Student: The target is a DNA repair protein, possibly a single domain of it: MRQRDPNDPDPSSIPMIRENEMIPKEARIDVALEKYLAATPSLQEEISDLSPQEQKQQAQWAFEDEAESRGIEPWELVLELVAESPEELKAMRLEVHQEVAEALGMDLQDYLELNEIDD

The starting binder is a nanobody: EVQVVESGGGLVQPGGSLRLSCAASGFISIDSPFMWAWYRQAPGNQHERVAIILGGGGTDYPDSVKGRFTISRDNAKNTGYLQMNSLKSEDTAVYYCARLIFDVSPSKLYSYWGQGTQVTVSS

This is the structural model for those sequences.
Amino acid sequence: MRQRDPNDPDPSSIPMIRENEMIPKEARIDVALEKYLAATPSLQEEISDLSPQEQKQQAQWAFEDEAESRGIEPWELVLELVAESPEELKAMRLEVHQEVAEALGMDLQDYLELNEIDD
Amino acid sequence: EVQVVESGGGLVQPGGSLRLSCAASGFISIDSPFMWAWYRQAPGNQHERVAIILGGGGTDYPDSVKGRFTISRDNAKNTGYLQMNSLKSEDTAVYYCARLIFDVSPSKLYSYWGQGTQVTVSS
């Protein structure tokens, strides 16, 4: 499980912070789960007595169930929760598809057409 | 740990058909896209990908099998399939199912393969 470096700089010590900066890839799971739990207070209350590791596992299972109920894969739900605009969501999805296509050795346009992606 | 087991291989005459199955188990991170693929290897040759089904359901095949092989999946059973029709002697190989998992960070593709299932096409 990836976590932020506890030595990350305090946001208040950084020069004027610009909102809308894209969340880095390695922080997206934690951000998405945090937002998901904030939006599901009954679940958060039900798991509050569990260890932090158990809370995360329970949240991940519920998150997976939520993605399934929406007809999407969990990684897509992560991006829906962390993106701050429809344009950012489209850019984040395209980044993932570009990297997958590259790893598979496929032309990006062919990949998108075969995968029926209409972002 | 992701585990993959293939089945359905055997001996068939040219022109015949076989259906291979692939069962997967194990945890996949919630931020990792995943796909199914089939590879084959004849003795002394490198692995050749003969089918892939992408996350959105699209499929791709090399010319050597296009029109004869069909990949499919059953998400509820965590199972992949390869239907092989109009088999030829050059299709003789060990066939491997692969669960392809793309780790978004650090952007790396992982392939999990089983022990393979032998397909022999012989008159």

Where do they meet?

Tutor: The site is mostly helical. The binder's CDR1 lies against target Ile29, Phe63, Trp75 and Val100, its CDR2 against target Leu104, Tyr111, Leu114 and Asn115, and its CDR3 against target Lys25, Glu99 and Ala103. Numbering is sequential along each chain, with no antibody scheme. All structures and binding outcomes here are computed predictions, not measurements.

Student: The first trial is G56D/S107G. Binder Gly56 hydrogen-bonds through its backbone to target Asn115, and binder Ser107 bonds to target Lys25. Does this make a better or a worse binder?

Tutor: A far worse one, by prediction, with no reliable pose. Aspartate may be repelled by nearby acidic target residues, and glycine lacks serine's hydroxyl, but the effects cannot be separated.

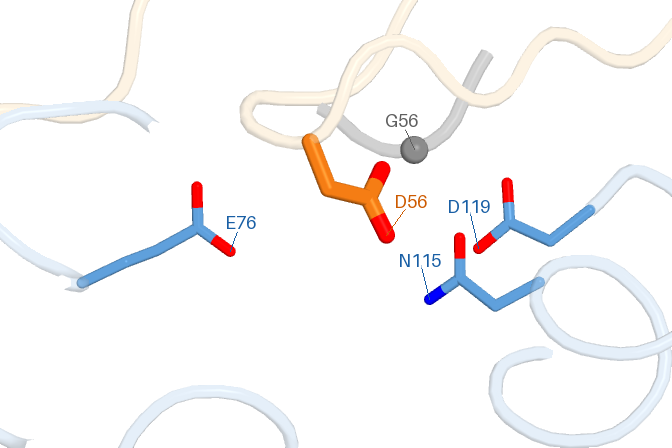
G56D, with the old residue in gray, the new in orange, and target Glu76, Asn115 and Asp119 in blue. These views use one predicted model apiece and draw its polar contacts as dashes; the text follows the consensus of the predictions, so the two can differ.

Student: Binder Met35 rests on target Val100 and Leu104, while binder Thr59 grazes target Leu114. Is M35L/T59L an improvement?

Tutor: No, a large predicted regression, and the binder's placement is uncertain. Branched leucine may fit less well than flexible methionine, though either change could be responsible.

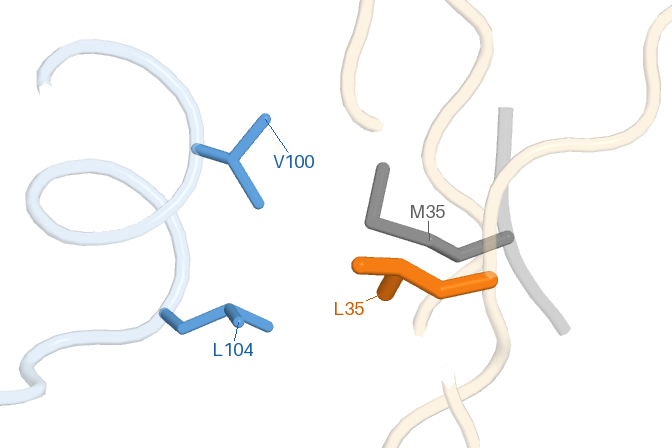
M35L beside target Val100 and Leu104.

Student: Binder Ser32 brushes target Trp75, and binder Gly58 just reaches target Leu114 and Asn115. What happens with S32R/G58A?

Tutor: Predicted binding gets much weaker. Without a dependable pose, I can only suggest that arginine crowds the interface or that alanine restricts the CDR2 turn.

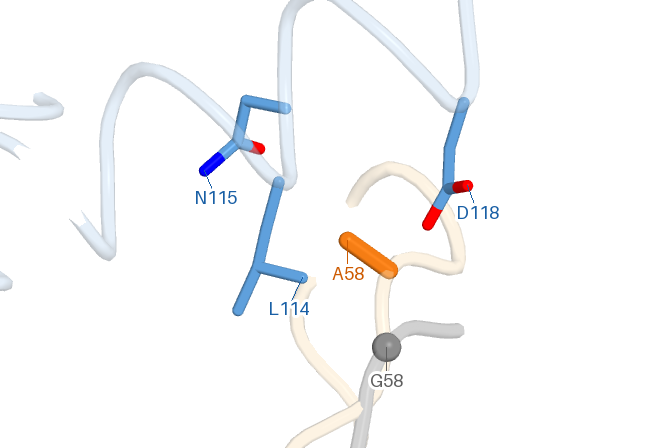
G58A with target Leu114, Asn115 and Asp118.

Student: Binder Leu54 nestles among target Met106, Tyr111, Leu114 and Asn115, close to the bond made by binder Gly56. Does L54F/G56Y improve or worsen binding?

Tutor: It greatly worsens modelled binding, and no convincing pose emerges. Two aromatic rings may be too much for this corner, but neither can be blamed alone.

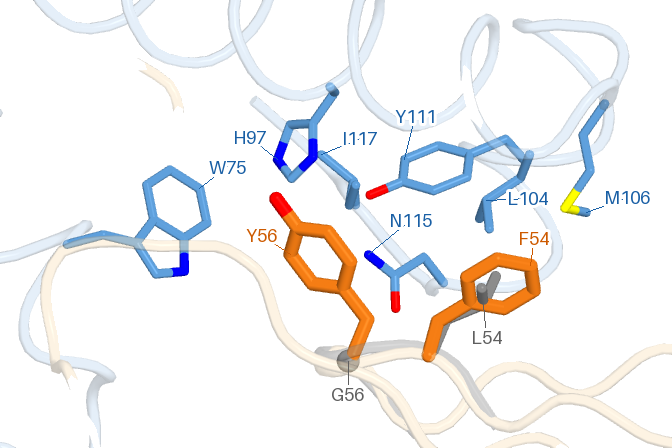
L54F/G56Y laid onto the parent's pose, with target residues including Trp75, Met106, Tyr111 and Asn115.

Student: Binder Asp31 lies against target Ile29. If the binder carried D31N, would binding get stronger?

Tutor: No, it is predicted to weaken sharply. Asn31 keeps that contact, but the loop's other contacts shift. Binder Phe34 gains packing with target Glu73 and Pro74 and a backbone hydrogen bond to Glu73. Binder Ile30 loses target Leu33 and Pro74, and binder Pro33 loses target Val100. The lost hydrophobic packing may outweigh the gains.

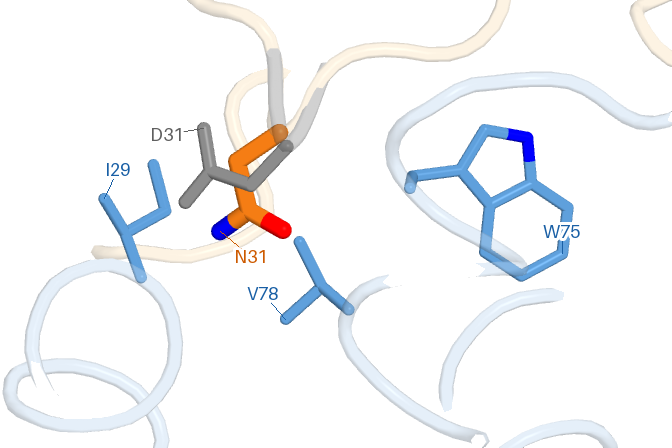
D31N with target Ile29, Trp75 and Val78.

Student: Binder Ile28 skims target Glu64, and binder Asp60 leans on target Leu114. Does I28V/D60S make a better or a worse binder?

Tutor: A worse one in the prediction. Val28 has no lasting contact, Ser60 hardly reaches target Leu114, and binder Ile30 loses target Pro74. Shorter side chains probably leave the rim less well packed.

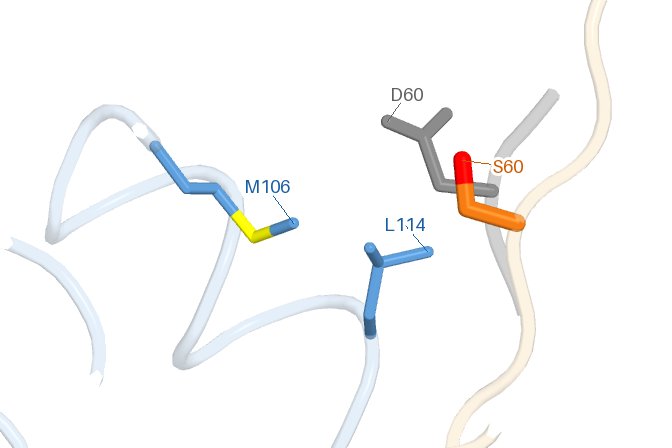
D60S beside target Met106 and Leu114.

Student: Binder Pro33 sits against target Trp75 and Val100. Does P33V represent an improvement?

Tutor: Yes, a predicted improvement, and it joins the parent sequence. Val33 keeps both partners. Binder Val104 trades target Lys25 for Val96, while binder Ile30 loses target Val78. Valine may preserve the hydrophobic fit while freeing the backbone from proline's ring.

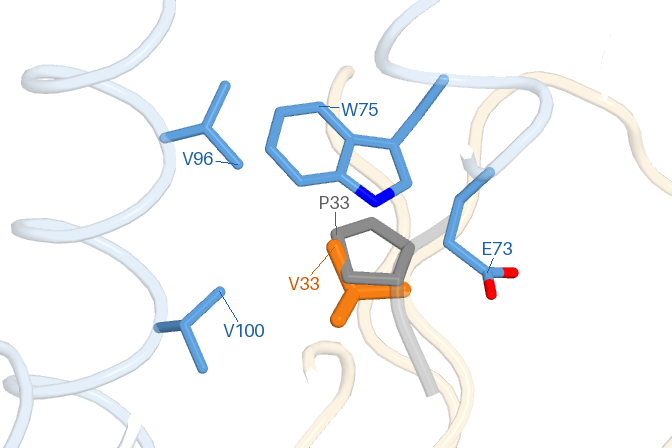
P33V with target Glu73, Trp75, Val96 and Val100.

Student: In this parent, binder Ser105 rests against target Lys25. What happens if we go with S105K?

Tutor: Computed binding gets far weaker. Lys105 holds no stable contact, and binder Met35 loses target Leu104, although binder Gly58 gains a backbone hydrogen bond to target Asn115. Repulsion between the lysines is plausible, as is a lack of room.

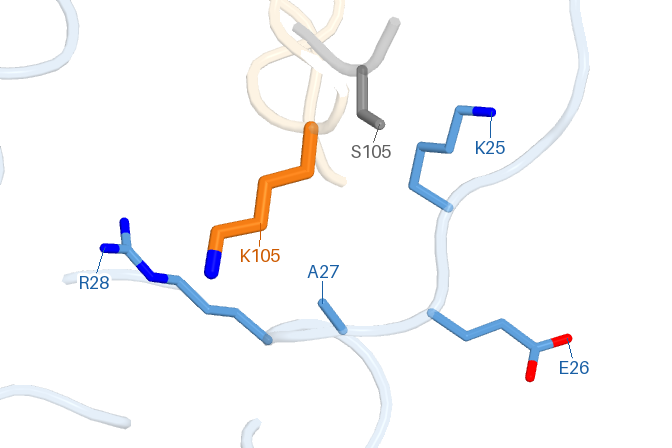
S105K near target Lys25, Glu26, Ala27 and Arg28.

Student: Binder Ile30 touches target Ile29, Leu33, Phe63, Glu64 and Pro74, and shares a backbone hydrogen bond with target Trp75. Does I30P improve or worsen binding?

Tutor: It worsens predicted binding. Pro30 contacts only target Gln60, and the hydrogen bond is gone. Proline's compact ring probably cannot fill the largely hydrophobic patch that isoleucine occupies.

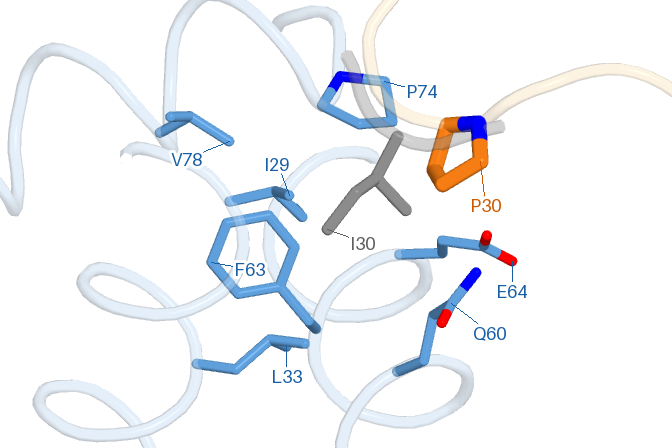
I30P among target residues including Ile29, Gln60, Phe63 and Pro74.

Student: If binder Met35, on target Val100 and Leu104, were changed by M35D, would binding get stronger?

Tutor: No, it is expected to weaken greatly. Asp35 scarcely reaches either residue. A short, charged side chain seems a poor cover for this nonpolar surface, since burying a carboxylate strips it of water.

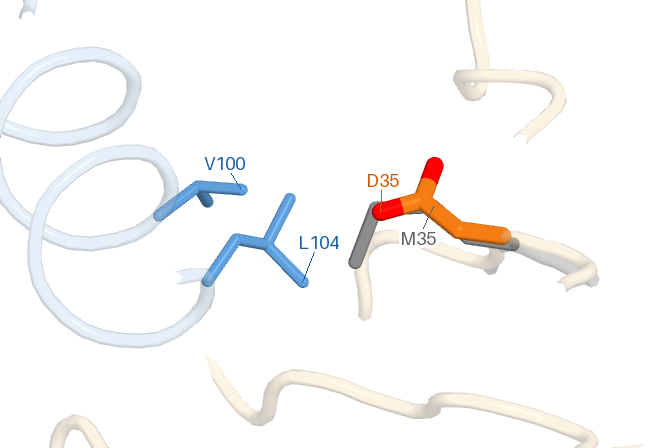
M35D beside target Val100 and Leu104.

Student: Neither Pro106 nor Ser111 of the binder makes consistent contact with the target. Does P106T/S111D give a better or a worse binder?

Tutor: A better one, as modelled, so both changes enter the parent sequence. Neither new residue settles on the target, and binder Ile30 even loses target Leu33, Pro74 and its bond to Trp75. The contacts do not explain the gain; altered CDR3 flexibility or charge might.

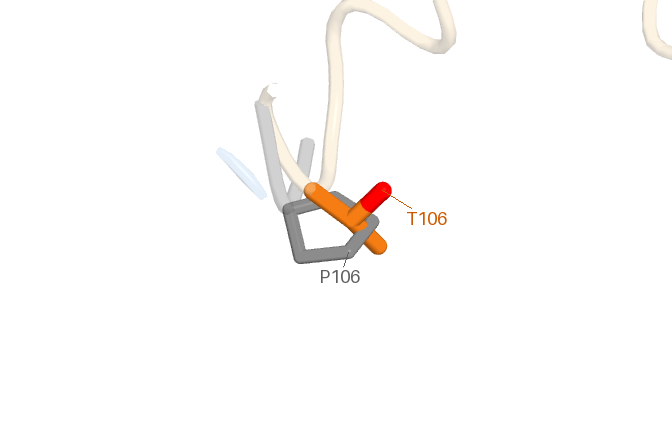
P106T, with no target residue close enough to draw.

Student: Binder Ser32 still lightly touches target Trp75. Is S32G an improvement?

Tutor: No, predicted binding is neither better nor worse, and the parent keeps serine. Gly32 makes the same glancing contact, suggesting that the hydroxyl contributes little.

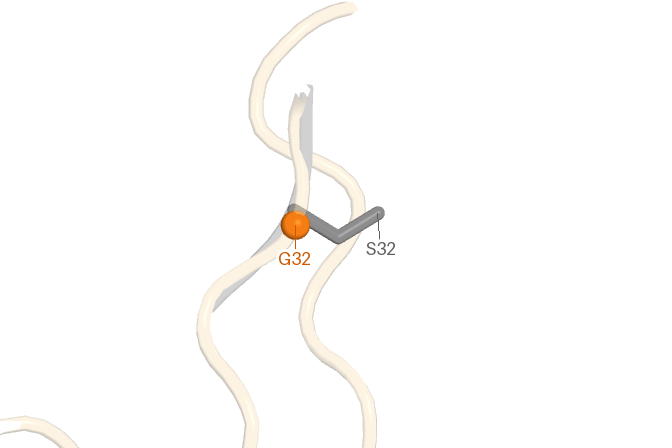
S32G, with no target residue near enough to show.

Student: Binder Ser105 now only grazes target Lys25, Glu26 and Ile29. What happens with S105W?

Tutor: Modelled binding gets much weaker. Yet Trp105 presses against target Lys25 and Glu26, and binder Ile30 regains target Pro74 and the bond to Trp75. Since lysine also fares badly here, this polar edge may prefer a small residue.

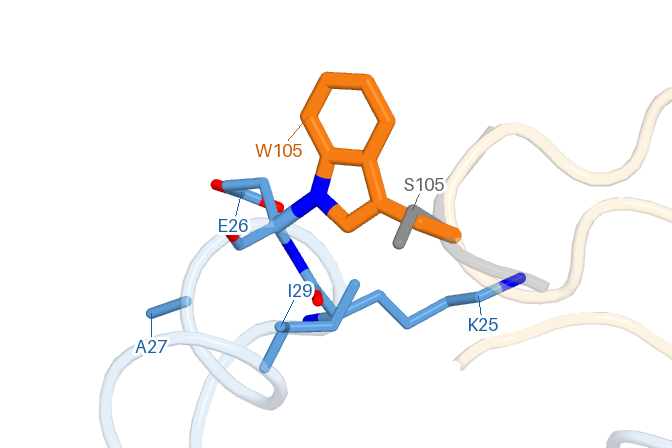
S105W with target Lys25, Glu26, Ala27 and Ile29.

Student: Binder Gly56 still has its backbone bond to target Asn115. Does G56L improve or worsen binding?

Tutor: Neither; it looks neutral in the prediction, so glycine stays. Leu56 exchanges that bond for packing with target Trp75, Asn115 and Ile117. Backbone bonds also form from binder Ile30 to target Trp75 and from binder Gly58 to target Asn115. These gains may just offset the lost bond and flexibility. Glycine therefore seems dispensable, and its loss alone is unlikely to explain the earlier paired trials.

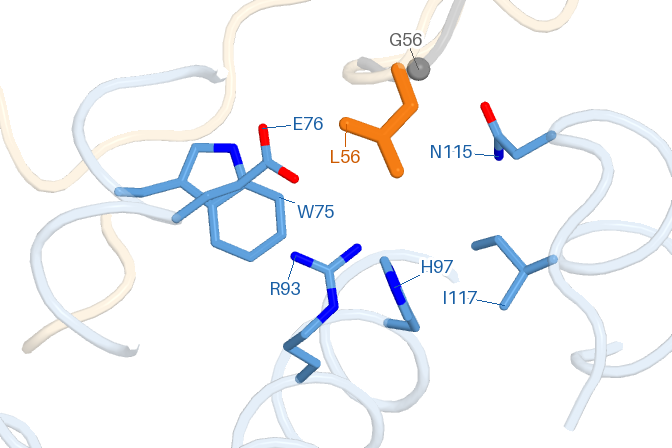
G56L among target residues including Trp75, Asn115 and Ile117.

Student: Binder Asp31 still lies against target Ile29. If the present parent carried D31N, would binding get stronger?

Tutor: Yes, it is predicted to get stronger, and the change is kept. Asn31 stays on target Ile29, and binder Leu54 loses target Met106, which does not explain the gain. The same change is strongly unfavorable in the starting sequence, where it rearranges CDR1 contacts. With P33V and P106T/S111D present, the loop may hold its place and benefit from a neutral amide beside a nonpolar residue.

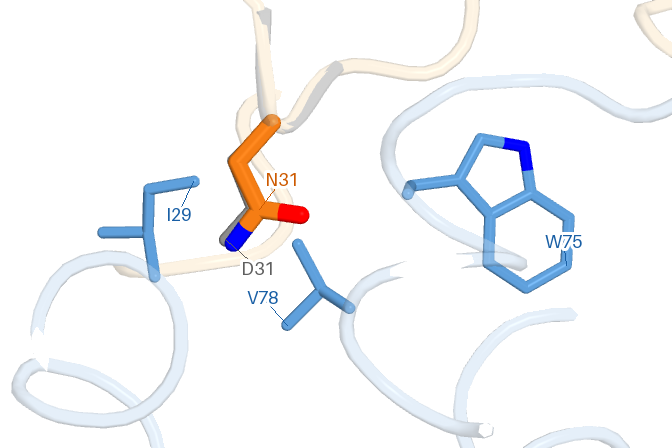
D31N in the later parent, with target Ile29, Trp75 and Val78.

Student: Which variant ranks highest overall?

Tutor: The one carrying D31N/P33V/P106T/S111D, which has a confidently modelled interface and far better predicted binding than the start: EVQVVESGGGLVQPGGSLRLSCAASGFISINSVFMWAWYRQAPGNQHERVAIILGGGGTDYPDSVKGRFTISRDNAKNTGYLQMNSLKSEDTAVYYCARLIFDVSTSKLYDYWGQGTQVTVSS

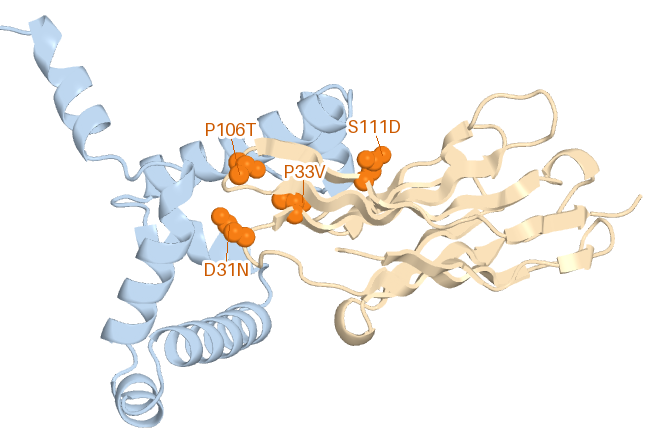
The final complex, with the target pale blue, the binder pale orange and side chains that differ from the start as orange spheres.

Student: What does this target want from a binder?

Tutor: The predictions favor a hydrophobic core: binder Ile30 on target Ile29 and Phe63, binder Val33 on target Trp75 and Val100, and binder Met35 on target Val100 and Leu104. Binder Leu54 covers target Tyr111 and Leu114, though no trial isolates it. Binder Ile52, Phe102, Val104 and Leu109 extend the nonpolar face but are never varied.

Around that core, binder Gly56 bonds to target Asn115, with leucine a comparable alternative, and binder Ser107 bonds to target Lys25 and Glu99. In the binder, the predictions also favor a small serine at 105, Thr106 and Asp111 as a pair, and Asn31 only in the later background. They argue against proline at 30, aspartate at 35 and bulky residues at 105, even when the bulk adds contacts.